# Mutating a minibinder against a DUF3859 protein

The target was a DUF3859 domain-containing protein from Alteromonadaceae. Its binding site consisted of β-strands rich in aromatic residues, bordered by acidic side chains and lysine-bearing loops.

Target sequence: MAKHKIKVTVESFGIYGDWQSSTKKMPKILETTTLIPAQIDIEFGLTISVLNAKGNTIKWCIDHPKITDKKGRQMAPFEGDEYIRNNKWSFYLGDTLWAPLEDKVGDWHMYLMIDDELVAEKTFRVTLEDIDDIKQGAFWKRRGF

Starting binder, 82 residues: MSASSEDYRRLREVLRRAKNLGGDVYVYLDENNNIYIFVPPELYGELQRIVERMREEGADDAYIAHLIRMFFRQILFSIEEQ

Computed backbone of the complex, before any changes:
Amino acid sequence: MAKHKIKVTVESFGIYGDWQSSTKKMPKILETTTLIPAQIDIEFGLTISVLNAKGNTIKWCIDHPKITDKKGRQMAPFEGDEYIRNNKWSFYLGDTLWAPLEDKVGDWHMYLMIDDELVAEKTFRVTLEDIDDIKQGAFWKRRGF
Amino acid sequence: MSASSEDYRRLREVLRRAKNLGGDVYVYLDENNNIYIFVPPELYGELQRIVERMREEGADDAYIAHLIRMFFRQILFSIEEQ
């Protein structure tokens, strides 16, 4: 009989710094953004904290743009799950980009579910366009020039 | 379950066992896009069979290398706090 509700909080999202596989530490957030430059090895995603979910399984998905196999068929979204062993738990869901960059351009919808209910999500736009030009255009629009 | 979903499941199971053994998983591609994988020796045969199956289904080695890296990272980024 549960006394406490499961609580999922998105703690950060955007571009993250390098990580070291041997340390079991979360990657460090570098920039809060959903606009991602298409660069080899750029690290992007979201970090969540989860309370009161011991004994639950969280399912995750990275619904990437159309990435084709050798036969030109679309590869499946990346997916997996994690078993939650403690009532205070943290998780980073993210990815990096690899060559060729052209088929990584587009929307990356990252989401997590517990008991078939969505508990966290973010959609990132990966772009080859110059992001400074995109931001500069939005800046001028706000000022009314 | 589809072949891609089953391959993901089997790959994640092998990688979780590698973490539980305290071993590292390293993947690189040479200049000809040939994949090289370092994994605890107990798991090499099983991993090789999964990789061969993915190749038969059409995946190239760059994609397979990314899957291995990405799934292992996801397993490592599950942090329990007391």

The binder laid its third helix across the site, with its first helix alongside and its third strand paired with a target strand. Nothing was measured in a laboratory: the structures were predicted, and each effect was judged from the computed interface. Every mutant was built from, and compared with, the best design so far, called the reference. Mutated positions always belong to the binder.

## 1. E57K, F71I and E80K

E57 lay near target D69, F71 rested on target W60, and E80 contacted target R85, N86 and W89. Carrying these mutations, the binder was predicted to be far weaker than the reference. It could not be placed confidently, so the cause was uncertain, although K80 may have been repelled by target R85.

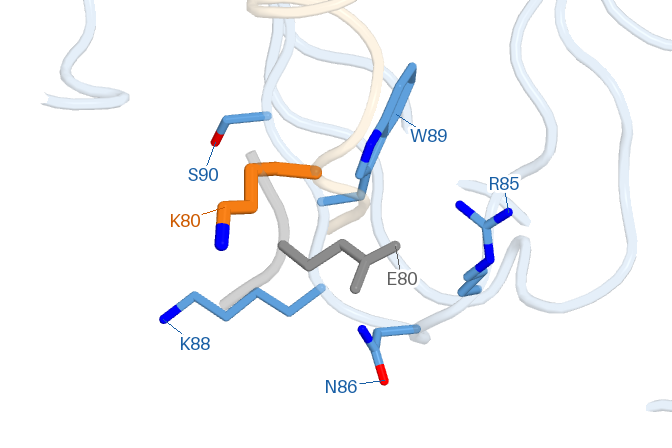
E80K overlaid on the earlier pose, with the old side chain gray, the new one orange, and target residues including R85, N86 and W89 blue. The close-ups each come from a single predicted structure, whose polar contacts are dashed; the discussion ignores those that don't recur across predictions.

## 2. Y8L, A59H and E81Q

Y8, in the first helix, touched target A76 and F78. In the loops, A59 grazed target M75 and E81 paired with the backbone of target K88. The mutant underperformed the reference in the prediction. L8 made no steady contact, H59 remained peripheral, and Q81 added a hydrogen bond to target S90. Lost tyrosine packing may have contributed.

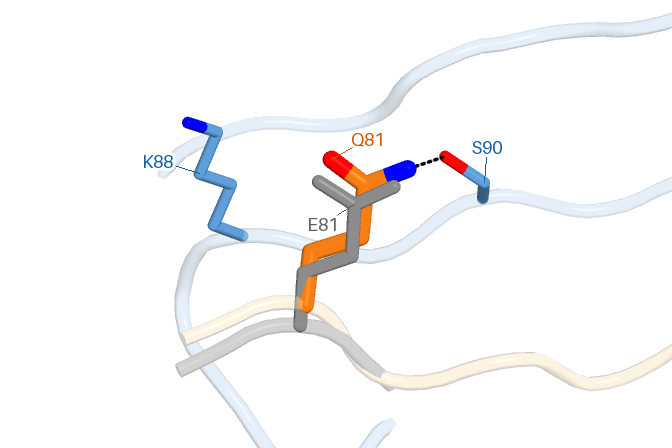
E81Q beside target K88 and S90.

## 3. M70L and F77L

In the third helix, M70 lay against target W60 and F78, and F77 against target W19, P27 and Y92. The pair's computed effect on binding was favorable, and this mutant became the reference. L70 met target I62, F78 and D95, while L77 met target W19, M26 and Y92. Leucine may have fitted one or both of these largely hydrophobic patches more comfortably.

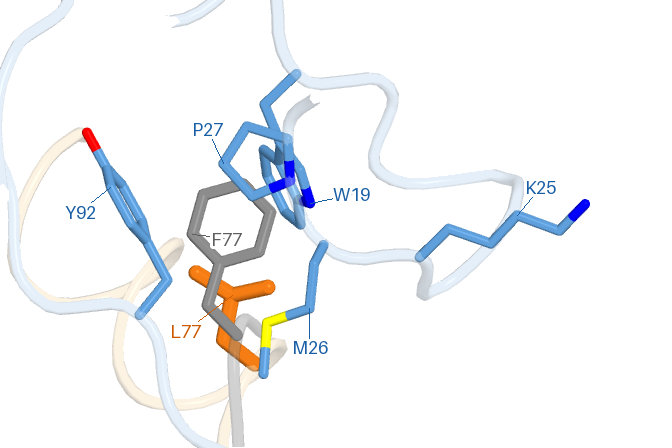
F77L among target W19, M26, P27 and Y92.

## 4. Y8M, A62M and E81F

Y8 hydrogen-bonded to the backbone of target A76, A62 skimmed target W98, and E81 had no steady partner. The prediction was a poorer binder than the reference. M8 kept the packing but lost the hydrogen bond, M62 reached target W98 and A99, and F81 lay along target K88 to S90. The added hydrophobic contact apparently did not offset lost polar interactions, including that of binder S5 with target E79.

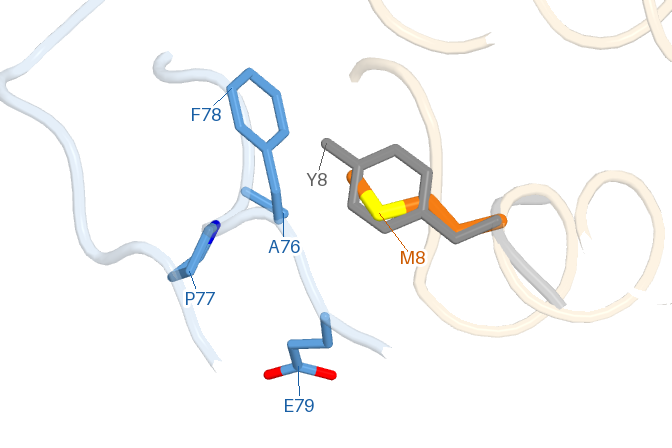
Y8M near target A76, F78 and E79.

## 5. A59P, F71L and R73E

A59 sat near target M75, F71 touched target W60, and binder R73 formed a salt bridge with target E43. With these mutations, the binder was expected to be weaker than the reference. P59 settled against target M75 and L71 still reached target W60, but E73 faced target E43 with a like charge. That repulsion was a plausible cause.

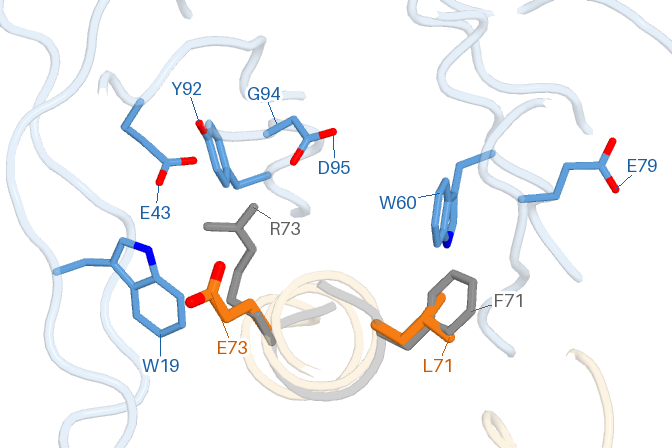
R73E and F71L with target W19, E43 and W60.

## 6. E57R, G58D and R73I

The backbones of E57 and G58 hydrogen-bonded to target R73 and K70, respectively, while the binder's own R73 paired with target E43. In modelled binding, the mutant fell short of the reference. R57 lost its hydrogen bond, and D58 gained salt bridges to target K71 and R73. I73 still touched target W19 but could not pair with target E43, again suggesting that a positive charge belonged here.

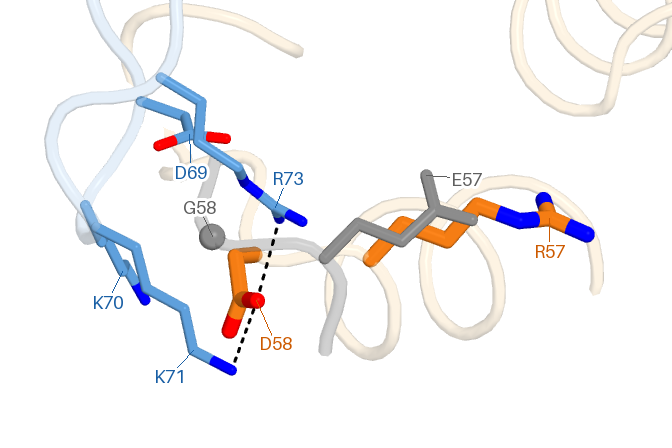
G58D and E57R beside target D69, K70, K71 and R73.

## 7. R12K, A62Q and Q74M

R12 hydrogen-bonded to the backbone of target E79, and A62 lay near target W98. Q74 touched target W60 and bonded to the backbone of target Y92. The predicted effect was strongly unfavorable. K12 and Q62 made only glancing contact, while M74 rested on target W60 and F91. The hydrogen bonds from positions 12 and 74 were gone, and lysine may have been too short to replace arginine.

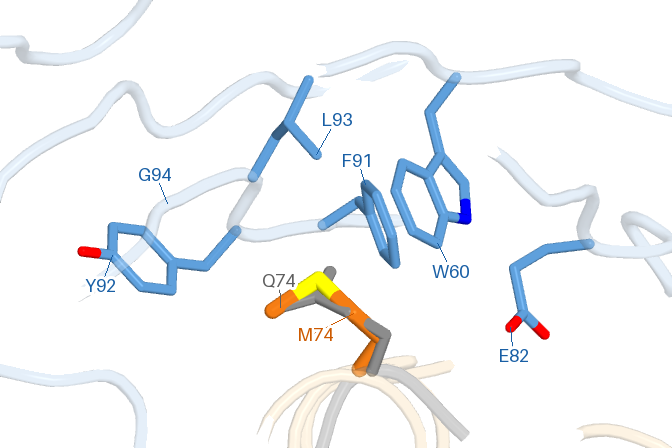
Q74M among target W60, F91 and Y92.

## 8. R12Y, L67F and L77S

R12 lay across target G80, L67 on target F78, and L77 among target W19, M26 and Y92. The computed result was a much poorer binder than the reference. Y12 found hydrogen bonds to target W60, D81 and E82, and F67 stayed on target F78, but S77 retained only target W19. A small polar serine probably left this hydrophobic patch underfilled.

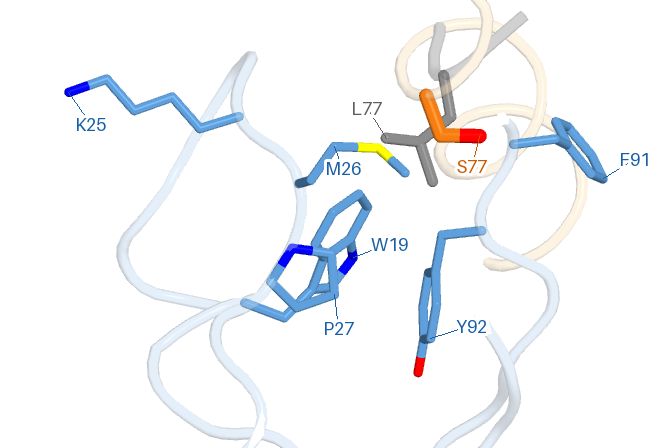
L77S with target W19, M26, P27 and Y92.

## 9. R73K and E80P

Binder R73 contacted target W19, E43 and G94, whereas E80 now only brushed target M26. Carrying both mutations, the binder was predicted to be stronger than the reference, which it replaced. K73 preserved the salt bridge to target E43, and P80 nestled against target N86 and W89. Proline may also have stiffened the strand's end, though neither mutation was tested alone.

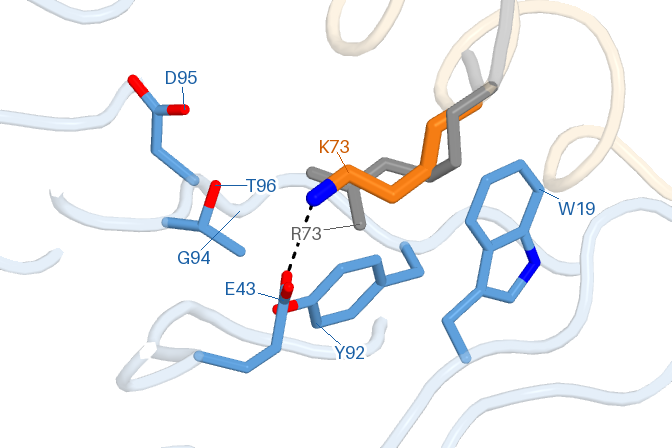
R73K near target W19, E43 and G94.

## 10. F71E, L76V and L77K

F71 touched target W60, L76 touched target W19 and S21, and L77 sat among target W19, M26, P27 and Y92. The mutant was predicted to underperform the reference by a wide margin. No reliable arrangement of the complex emerged. Forcing charged side chains against aromatic surfaces was a likely cause, since burying a charge strips away its water.

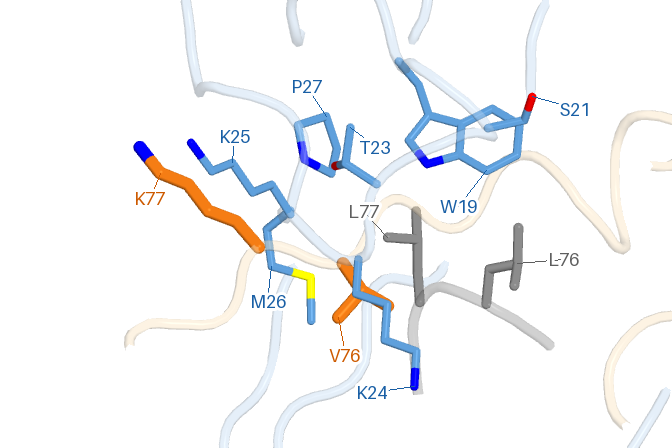
L77K and L76V overlaid on the earlier pose, near target W19, S21, M26 and P27.

## 11. E57M and F71A

E57 hydrogen-bonded through its backbone to target R73, and F71 leaned on target W60. The modelled effect on binding was unfavorable. M57 kept the backbone bond, whereas A71 lost steady contact and the first helix shed hydrogen bonds to target A76 and E79. Removal of the aromatic ring was the likelier explanation.

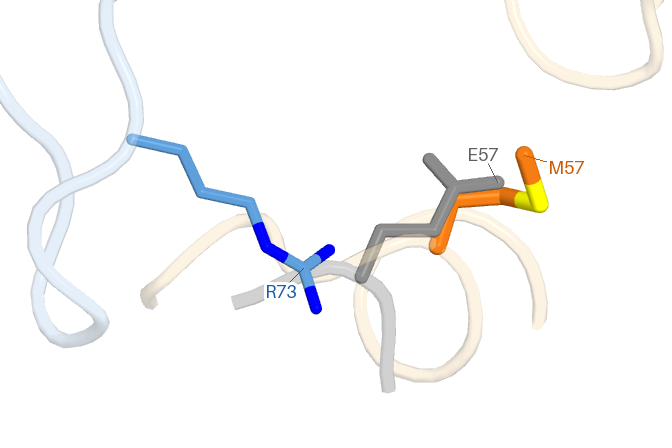
E57M beside target R73.

## 12. L70N and Q74I

L70 contacted target F78 and D95, while Q74 contacted target W60 and L93 and bonded to the backbone of target G94. The prediction was a binder on par with the reference. N70 hydrogen-bonded to target G94 and D95, and I74 lay against target W60 and F91. The positions had in effect exchanged polar and hydrophobic roles, so gains and losses may have cancelled.

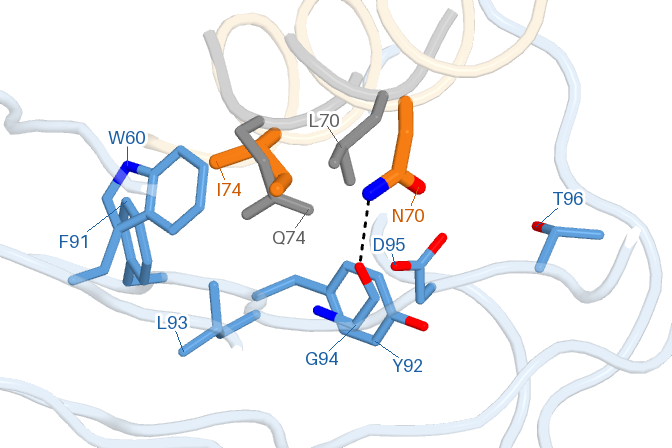
Q74I and L70N with target W60, F91, G94 and D95.

## 13. Y8K, Q74I and I79R

Y8 contacted target A76, F78 and E79, Q74 contacted target W60, L93 and G94, and I79 rested on target M26. With these mutations, the binder was computed to be stronger, and it became the reference. K8 scarcely reached the target, so the tyrosine was dispensable in this combination. I74 met target W60 and F91, this time with L70 retained. R79 kept the backbone pairing with target S90, lay against target K25 and hydrogen-bonded to the backbone of target K24. Either the hydrophobic packing or the new loop contacts could have supplied the gain.

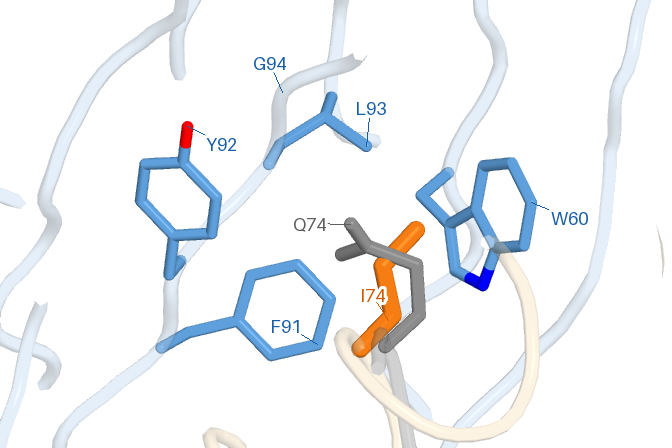
Q74I among target W60, F91 and L93.

## 14. D24V and G58D

In the binder's loops, D24 hydrogen-bonded to target S21, and the G58 backbone to target R73. The mutant matched the reference in predicted binding. V24 lost its hydrogen bond, while D58 added a salt bridge to target K71. These changes either balanced or mattered little.

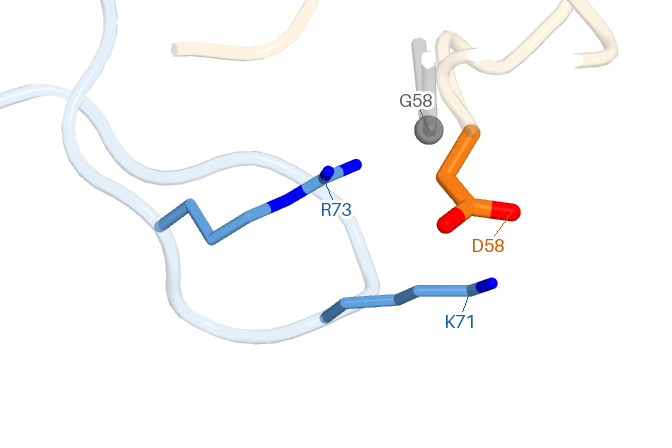
G58D beside target K71 and R73.

## 15. G58D and R69K

G58 bonded to target R73, while R69, in the third helix, had no steady partner. The computed effect was neutral. K69 remained uninvolved, and D58 again paired with target K71. The salt bridge probably added little, as is common where water competes for the charges.

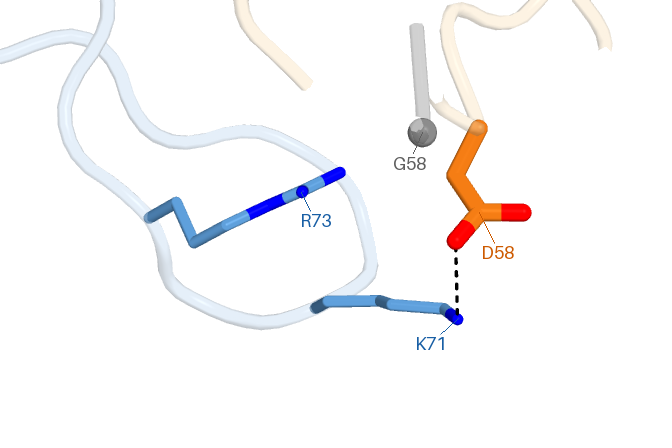
G58D with the target loop residues K71 and R73.

## 16. L67A, F72M and R79K

L67 touched target F78, F72 touched target S21, and R79 contacted target K24, K25 and S90. The expected result was a binder comparable to the reference. A67 and M72 gave up most of their contact, while K79 kept the hydrogen bonds to target K24 and S90. New hydrogen bonds elsewhere, including one from binder K8 to target A76, may have compensated.

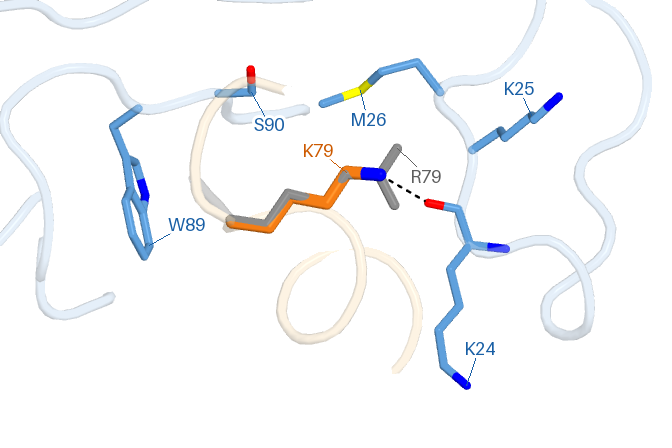
R79K near target K24, K25 and S90.

## 17. S4E and E81V

S4 made no steady contact, while E81 paired with the backbone of target K88 and touched target W89. Carrying these mutations, the binder was predicted to be about as strong as the reference. E4 found no partner and V81 kept the same contacts, which apparently did not require glutamate.

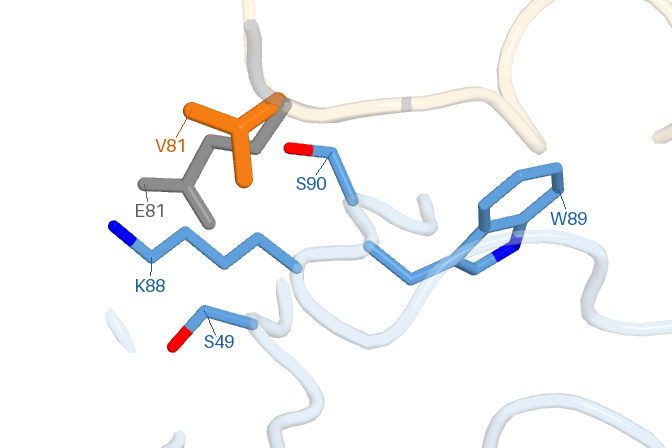
E81V beside target K88, W89 and S90.

## 18. G58D and E81V

The backbones of G58 and E81 bonded to target R73 and K88, respectively. In modelled binding, the mutant drew level with the reference. Both bonds persisted, and D58 again formed a salt bridge with target K71, reinforcing the inference that this ion pair contributed little.

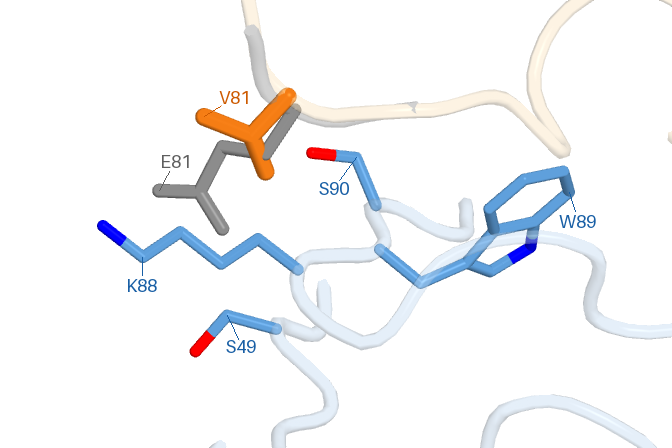
E81V with target S49, K88, W89 and S90.

## 19. G58R and D60P

G58 bonded to target R73, and D60 lay against target K70. The predicted effect was neutral. R58 approached the like charge of target K71, and P60 had no steady contact. Tolerance of both changes suggested that this binder loop carried little of the interaction.

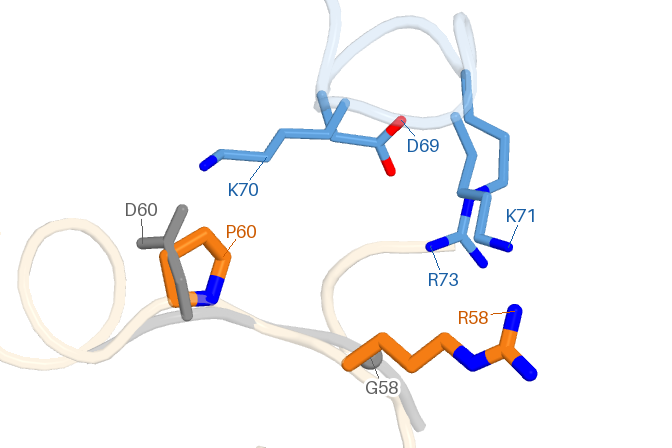
G58R and D60P near target D69, K70, K71 and R73.

## What the target wants from a binder

The best design was mutant 13, which had accumulated M70L, F77L, R73K, E80P, Y8K, Q74I and I79R. Its interface was modelled with confidence, and it was predicted to bind far better than the starting design.

Final sequence: MSASSEDKRRLREVLRRAKNLGGDVYVYLDENNNIYIFVPPELYGELQRIVERMREEGADDAYIAHLIRLFFKIILLSRPEQ

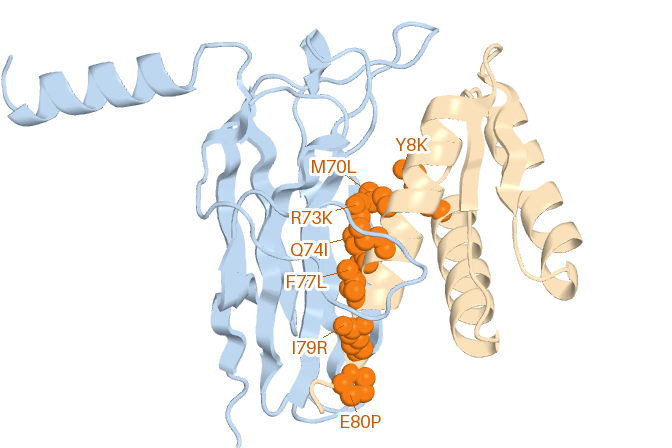
The final complex, with the target pale blue, the binder pale orange, and side chains that differ from the start as orange spheres.

Because mutations were made in groups, preferences at single positions remained inferences. The predictions favored a hydrophobic face on the binder's third helix: leucine at 70 against target F78, phenylalanine at 71 and isoleucine at 74 around target W60, and leucine at 77 among target W19, M26, P27 and Y92. Around that core, they favored a positive charge at binder position 73 opposite target E43, and arginine at 12 reaching the backbone of target E79. In the binder's paired strand, they favored a basic residue at 79 and proline at 80.

The changes to avoid, by the same predictions, were replacing binder F71 or R12, putting a small polar or charged residue at 77, and removing the positive charge at 73. Extra salt bridges from binder position 58 and hydrophobic side chains at 81 brought no predicted benefit in the combinations tried.